# PRC-barrel domain containing protein: minibinder substitution rounds

The target is PRC-barrel domain containing protein; the chain shown may be one domain of it.

Target sequence: MSATVWEYPENAGYTAGTSLDGFKVEATDGSVGKVEKHFEDAEFIEGTEAAYLVVNTSTWLFGKLCLLPAGVIRGMDTDGQKIYIGLTREQIEGAPGFNEDKHLRDAEYHRIIGAYYDRHLRR

Starting design, the first baseline: SLFMRRMINLAKIYFAWKDGDVEKMKKYRDKLAELGEDGMEETTERFVKKNKIEDFFAEFVLDELDSLWAKKAGSKEALARKAARKAKRNN

A model of the two together, with the target as the first chain:
Amino acid sequence: MSATVWEYPENAGYTAGTSLDGFKVEATDGSVGKVEKHFEDAEFIEGTEAAYLVVNTSTWLFGKLCLLPAGVIRGMDTDGQKIYIGLTREQIEGAPGFNEDKHLRDAEYHRIIGAYYDRHLRR
Amino acid sequence: SLFMRRMINLAKIYFAWKDGDVEKMKKYRDKLAELGEDGMEETTERFVKKNKIEDFFAEFVLDELDSLWAKKAGSKEALARKAARKAKRNN
Repeated sequence: MSATVWEYPENAGYTAGTSLDGFKVEATDGSVGKVEKHFEDAEFIEGTEAAYLVVNTSTWLFGKLCLLPAGVIRGMDTDGQKIYIGLTREQIEGAPGFNEDKHLRDAEYHRIIGAYYDRHLRR
Repeated sequence: SLFMRRMINLAKIYFAWKDGDVEKMKKYRDKLAELGEDGMEETTERFVKKNKIEDFFAEFVLDELDSLWAKKAGSKEALARKAARKAKRNN
């Protein structure tokens, strides 16, 4: 897995320790949903630091949660509680499905999802 | 038929992908690998084109299969296919 997709980009506007819970996540072509929780913990990938969001897609994907590595973030409006990501909604829908009970601590899932988003960000 | 057995297992992998079920993805990948490597790349690419699935899915499945064939059977062809596929991704 690429460590760069699991890190906040320098221009993301994130300050460590800031709660992102409840922030609205905006793809390039529409809303994704709201942050349900976020993590900055390397324990999920041995030897790799990992930061990511768990986003509730609400009615868009029938209440599914999705996992977004921090590296997809392109900016945020802290006052407006919005996070802007560099992906389309179709790209998020095409990612391997996320099941919170199984995947929060699943290194293989993280490897696959990281490779998936790394592929789409570098195009 | 061989073609249909490949298509069915590819579909099962894809449904597991949409569920994020890594264990089922591995299960059906292993079954797909048992069907042999000759013609598998063409069938997999046809599967994603026909079903309008992203090319990344085909790349992922083929990389997994080629890794198994290289490791299990010593297939140099599998290593070559994997390397060629990686080079195309990095253009």

Both the structures and the effects on binding described here are computed from models, and no experiment has tested them.

1. Round 1 tries F56L + F60Y, both on helix 4 of the binder. Of the two, the baseline and the F56L + F60Y variant, the better predicted binder of the target is the baseline, by a wide margin, so it stays. In the baseline, F56 packs against A115, Y116 and R119 of the target, while F60 packs against target I112. The variant's model gives no reliable placement for either new side chain. Leucine gives up an aromatic ring and tyrosine adds a polar hydroxyl, but this pair cannot show which change matters more.

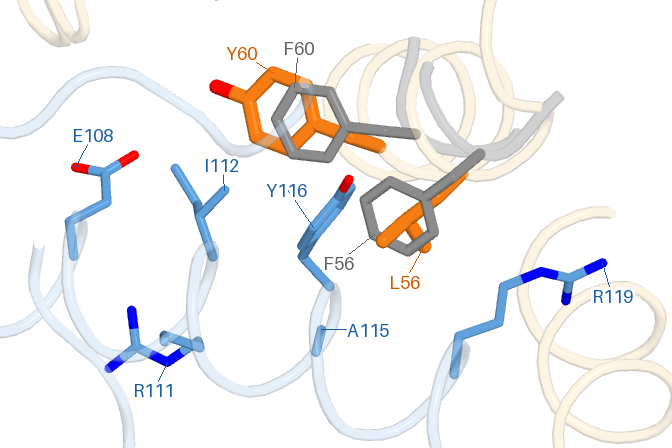
Close-up of F56L + F60Y, with the old side chains in gray, the new ones in orange and target residues, including I112, Y116 and R119, in blue. Dashes in these pictures mark polar contacts in a single prediction; a bond that most other predictions lack is treated as absent in the text.

2. Round 2 tries F56L alone. Summary for F56L: a large predicted setback, and the baseline stays. The phenylalanine at 56 lies against target A115, Y116 and R119; the leucine has no trustworthy modeled position, so its contacts cannot be read. Leucine is greasy too, so the likely loss is the flat aromatic face that phenylalanine offers to Y116 and R119. This round shows that the change at 56 is enough on its own to spoil the prediction.

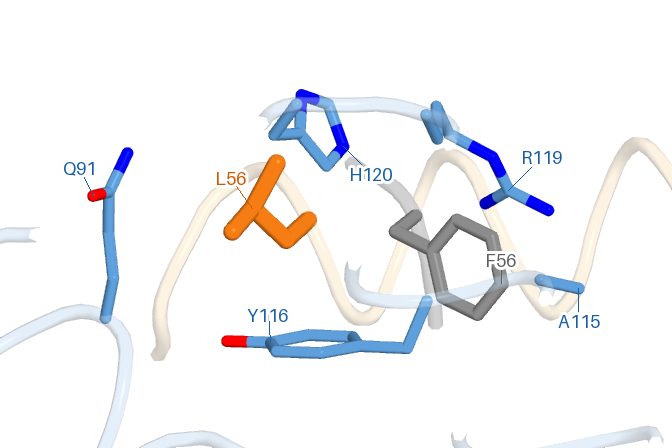
Close-up of F56L, drawn with target residues A115, Y116, R119 and H120.

3. Round 3 tries M25Q, on helix 2 of the binder. M25Q is worth a look, because it is predicted to impair binding to the target severely; the baseline stays. M25 itself holds no steady contact with the target, and the model is unsure where the variant sits. The contacts therefore do not explain the size of the drop. Glutamine is more polar than methionine, which may suit this spot poorly, but that is only a guess.

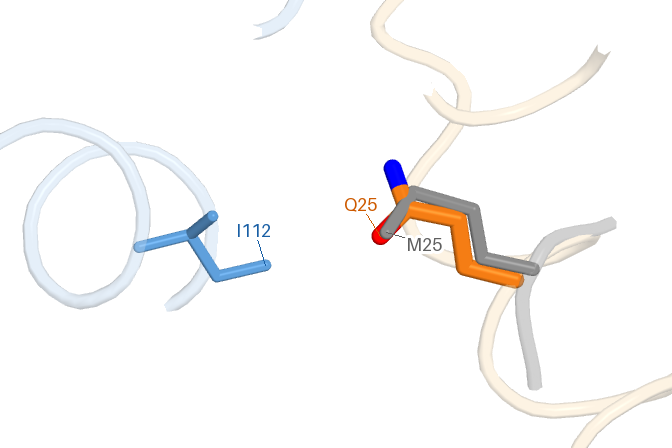
Close-up of M25Q, drawn with target residue I112.

4. Round 4 tries F56Y, on helix 4. It would seem that F56Y leaves predicted affinity for the target higher, and the variant becomes the new baseline. Y56 still packs on target Y116 and R119, and it trades A115 for H120. Elsewhere, V22 of the binder now also packs on target I112 and R89 packs on target R119, although those two arginines carry like charges. W17 loses its packing on I112, and E54 loses its packing on Y116 but keeps H120. Tyrosine keeps the ring and adds a polar hydroxyl, which probably suits this mixed aromatic and charged patch.

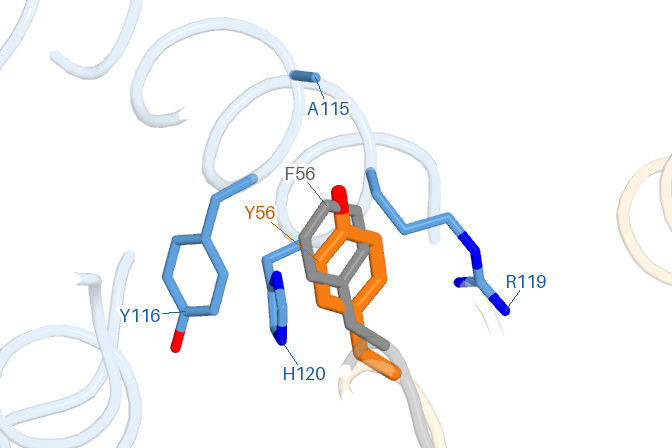
Close-up of F56Y, drawn with target residues A115, Y116, R119 and H120.

5. Round 5 tries E64R, on helix 4. Of the two, the baseline and the E64R variant, the better predicted binder of the target is the baseline, which stays. E64 forms a salt bridge with target R111. The arginine reverses the charge and forms a salt bridge with target E108 instead. One ionic contact replaces another, yet the prediction falls, perhaps because a positive side chain now sits in the neighborhood of positive R111.

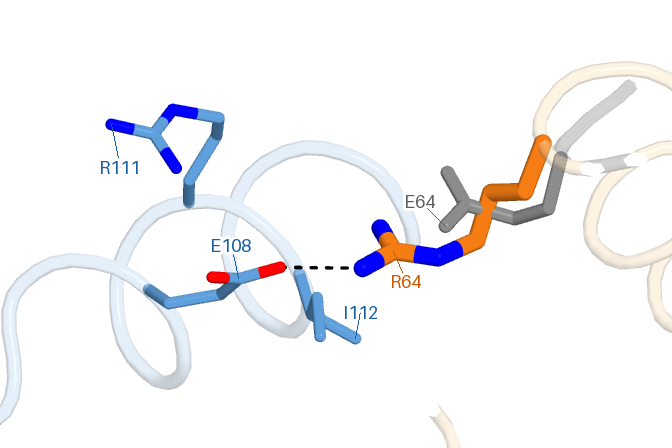
Close-up of E64R, drawn with target residues E108, R111 and I112.

6. Round 6 tries M25V + E64D, on helices 2 and 4. Summary for M25V + E64D: a large predicted setback, and the baseline stays. M25 makes only a marginal contact with target I112, whereas E64 holds the salt bridge to target R111. Neither replacement has a dependable modeled position. Aspartate keeps the negative charge but is shorter, so it may reach R111 less well; the valine could equally be to blame, and the pair does not separate them.

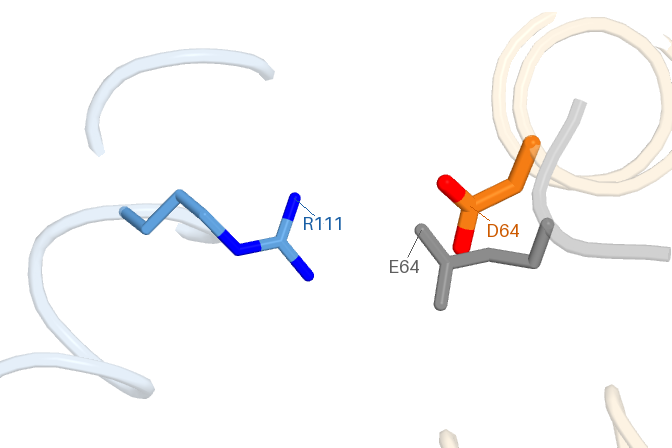
Close-up of E64D, drawn with target residue R111.

7. Round 7 tries M25G + F60M, on helices 2 and 4. M25G + F60M is worth a look, because it is predicted to impair binding to the target by a large amount; the baseline stays. Before the change, F60 packs on target I112 and M25 only grazes the same residue. Afterward, the model commits to no clear arrangement. Glycine removes a side chain and tends to loosen a helix, while methionine replaces a ring with a flexible chain. Either could contribute, and the round does not isolate one.

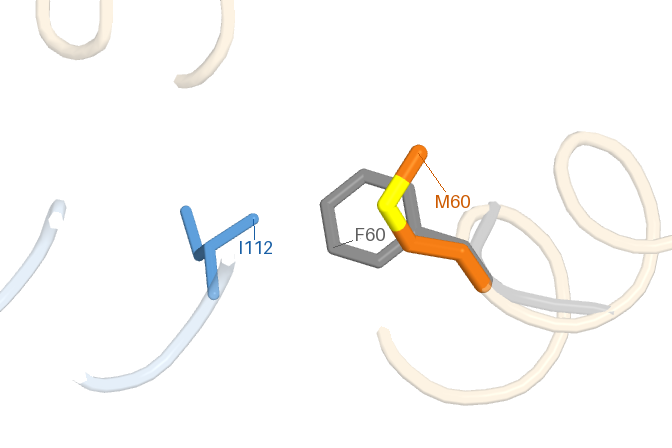
Close-up of F60M, with the variant laid onto the earlier design's pose and target residue I112 drawn.

8. Round 8 tries E54K + E64I, one in a loop and one on helix 4. It would seem that E54K + E64I leaves predicted affinity for the target much lower, so the baseline stays. E54 hydrogen-bonds to target H120 and packs on it, and E64 bridges to target R111. The new side chains cannot be placed with confidence. Isoleucine has no charge to offer R111, and lysine reverses the charge at 54, so both may hurt, though their shares are unknown.

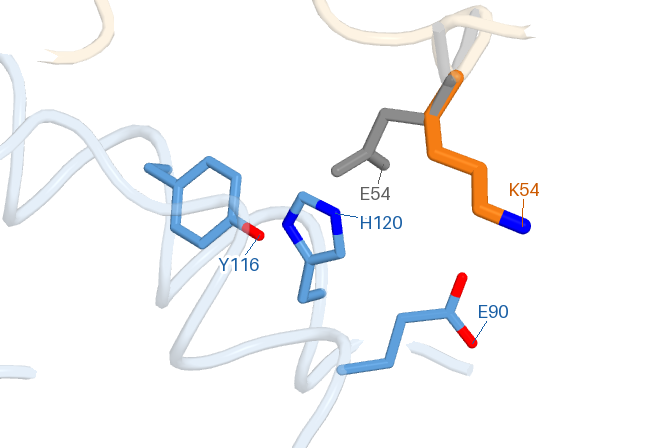
Close-up of E54K, with the variant laid onto the earlier design's pose and target residues E90, Y116 and H120 drawn.

9. Round 9 tries Y56A, on helix 4. Of the two, the baseline and the Y56A variant, the better predicted binder of the target is the baseline, by a wide margin, and it stays. Y56 packs on target Y116, R119 and H120. The small alanine still touches Y116 and R119 but loses H120. D63 of the binder picks up a salt bridge with R119, which does not rescue the prediction. The likely reason is size: alanine has far less surface to offer than tyrosine.

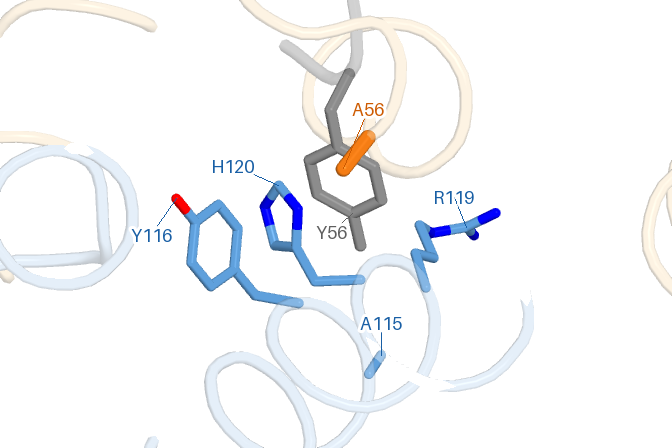
Close-up of Y56A, drawn with target residues A115, Y116, R119 and H120.

10. Round 10 tries Y56K, at the same position. Summary for Y56K: a large predicted setback, and the baseline stays. The tyrosine's packing on target Y116, R119 and H120 gives way to a lysine whose position the model leaves unresolved. Lysine has no ring, and it brings a positive charge toward a patch that already contains positive R119, which probably counts against it.

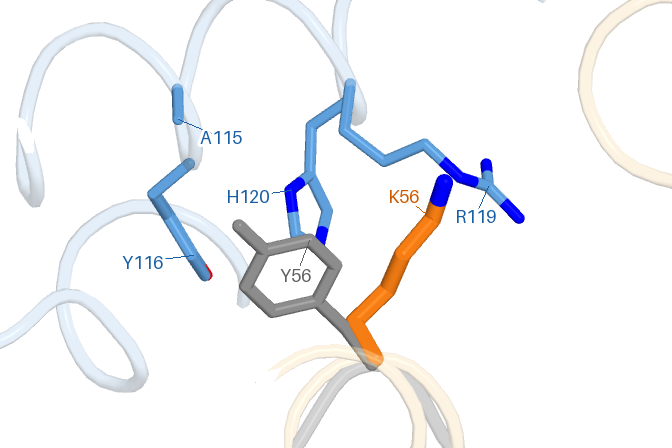
Close-up of Y56K, with the variant laid onto the earlier design's pose and target residues A115, Y116, R119 and H120 drawn.

11. Round 11 tries D19A + E54Q, at the end of helix 1 and in a loop. D19A + E54Q is worth a look, because it is predicted to improve binding to the target, and the variant becomes the new baseline. Residue 19 only brushes target G97 and H103, both as aspartate and as alanine. Q54 changes more: it keeps the hydrogen bond to target H120, adds one to Y116 and another to the backbone of G94, and packs on Y116. A neutral amide may suit these polar partners better than an acid. The contacts point to Q54, but D19A is not tested alone.

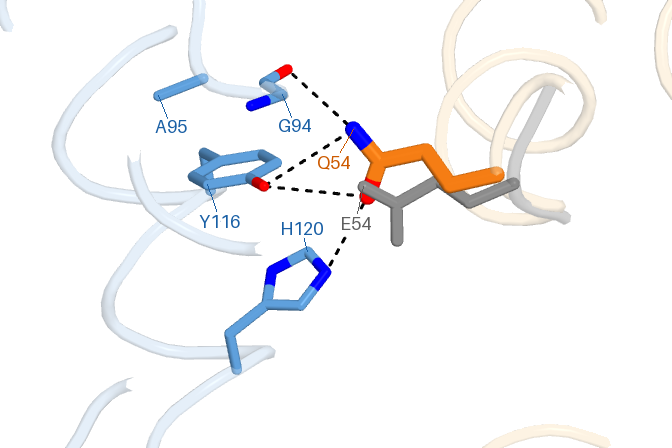
Close-up of E54Q, drawn with target residues G94, A95, Y116 and H120.

12. Round 12 tries Y56L, on helix 4. It would seem that Y56L leaves predicted affinity for the target much lower, and the baseline stays. L56 packs on target R119, H120 and R123 but no longer on Y116. M25 gains packing on I112, while Q54 loses both its bond to the G94 backbone and its packing on Y116. As with F56L, a greasy side chain without a ring appears to be a poor substitute here.

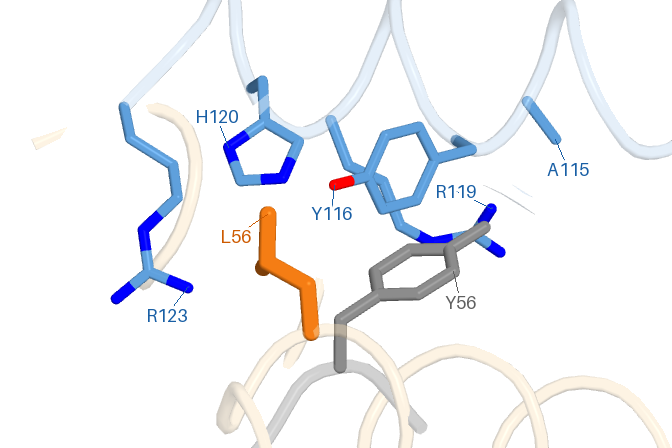
Close-up of Y56L, drawn with target residues A115, Y116, R119, H120 and R123.

13. Round 13 tries Y56A + F60Y, both on helix 4. Of the two, the baseline and the Y56A + F60Y variant, the better predicted binder of the target is the baseline, which stays. A56 keeps target Y116 and H120 but drops R119, and Y60 still packs on I112 as F60 does. M25 now packs on I112, E59 packs on R119 and D63 forms a salt bridge with R119. These gains do not make up the difference. The small side chain at 56 is the likelier weakness, although the two changes are not separated.

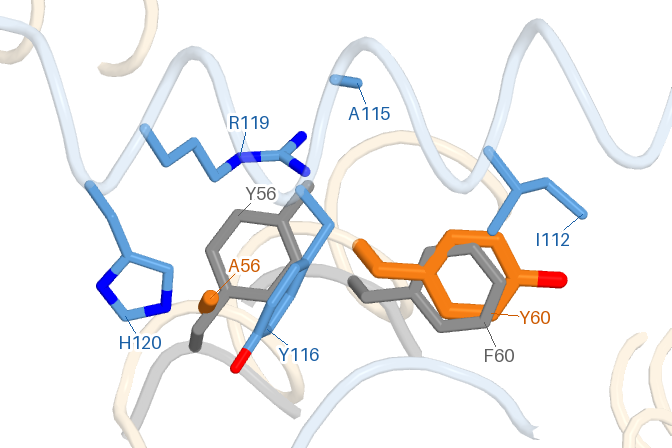
Close-up of Y56A + F60Y, drawn with target residues I112, A115, Y116, R119 and H120.

14. Round 14 tries G20N + R89Q, in a loop and on helix 5. Summary for G20N + R89Q: a large predicted setback, and the baseline stays. G20 makes a hydrogen bond to target H103 through its own backbone, and R89 packs on target R119 despite the like charges. The variant yields no reliable view of either position. Asparagine adds bulk where glycine has no side chain, which may disturb the loop, but the effect of R89Q is not known separately.

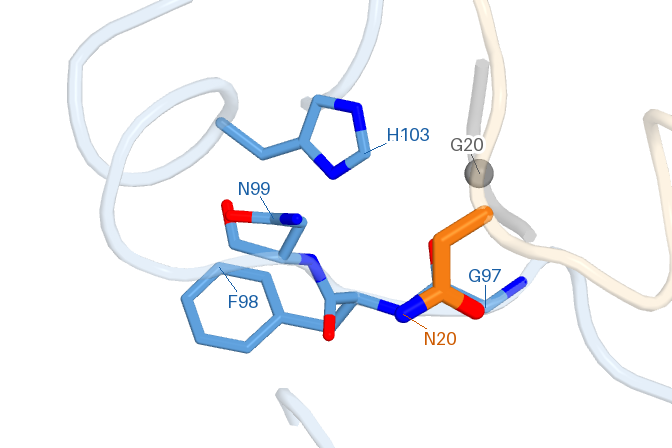
Close-up of G20N, drawn with target residues G97, F98, N99 and H103.

15. Round 15 tries Y56F, on helix 4. Y56F is worth a look, because it is predicted to impair binding to the target greatly; the baseline stays. F56 packs on target Y116, R119 and H120 as the tyrosine does, and adds A115, while W17 gains packing on I112. By contact alone the variant looks no poorer. What it lacks is the hydroxyl, so polarity at this position probably matters, in line with the F56Y result.

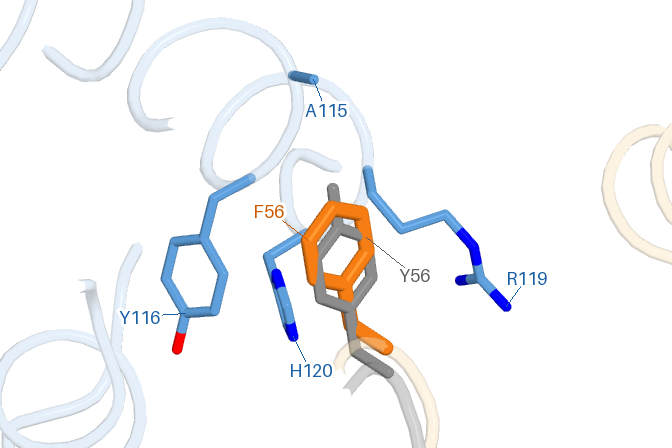
Close-up of Y56F, drawn with target residues A115, Y116, R119 and H120.

16. Round 16 tries D21W, in the loop after helix 1. It would seem that D21W leaves predicted affinity for the target much lower, so the baseline stays. D21 has no steady contact with the target, and the tryptophan's position is too uncertain to interpret. The contacts give no explanation. A large aromatic in place of a small acid may simply fit this loop badly.

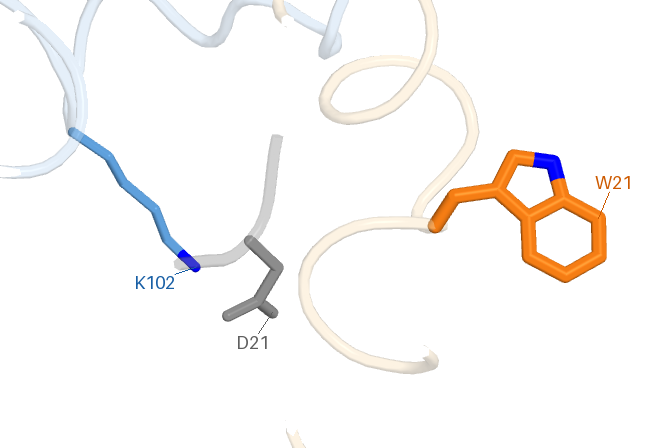
Close-up of D21W, with the variant laid onto the earlier design's pose and target residue K102 drawn.

17. Round 17 tries D21S, at the same loop position. Of the two, the baseline and the D21S variant, the better predicted binder of the target is the baseline, which stays. Serine, like aspartate, makes no steady contact with the target. The one recorded loss is elsewhere: Q54 gives up its hydrogen bond to target Y116. Serine is small but uncharged, so the acid may have some value here, though the contacts do not show how.

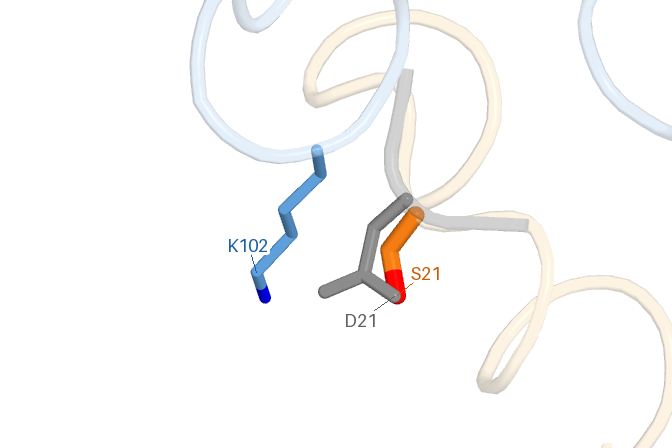
Close-up of D21S, drawn with target residue K102.

The overall best is the baseline set in round 11, which carries F56Y, D19A and E54Q. It is predicted to bind far better than the starting design, and its modeled interface is confident.

Final design: SLFMRRMINLAKIYFAWKAGDVEKMKKYRDKLAELGEDGMEETTERFVKKNKIQDYFAEFVLDELDSLWAKKAGSKEALARKAARKAKRNN

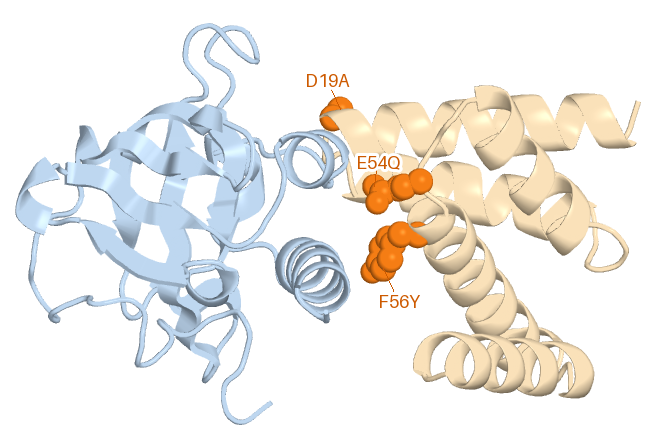
The whole final complex, with the target in pale blue, the binder in pale orange and the side chains that differ from the start as orange spheres.

Taken together, the predictions favor a binder that meets this target with a few well-matched side chains. Position 56 is the most thoroughly tested, and it wants a tyrosine against target Y116, R119 and H120: a ring and a hydroxyl together. Phenylalanine, leucine, alanine and lysine are all predicted to do worse. Position 54 favors a neutral, hydrogen-bonding glutamine near G94, Y116 and H120, though its gain arrives together with D19A.

Position 64 favors a glutamate facing target R111. Reversing its charge is predicted to hurt, while shortening or removing the acid is tested only alongside other changes. Position 60 seems to want an aromatic side chain on I112, but no substitution there is tested alone. W17, with its contacts to G94, P96, G97 and Y116, and V22, against E108, Y109 and I112, also belong to the modeled interface, but neither is varied, so their importance is assumed.

The predictions also advise care away from the main contacts. M25 and D21 touch the target little or not at all, yet M25Q, D21W and D21S all score as losses, so weak contact is no license to change a residue. G20 is best left alone until it is tested without R89Q.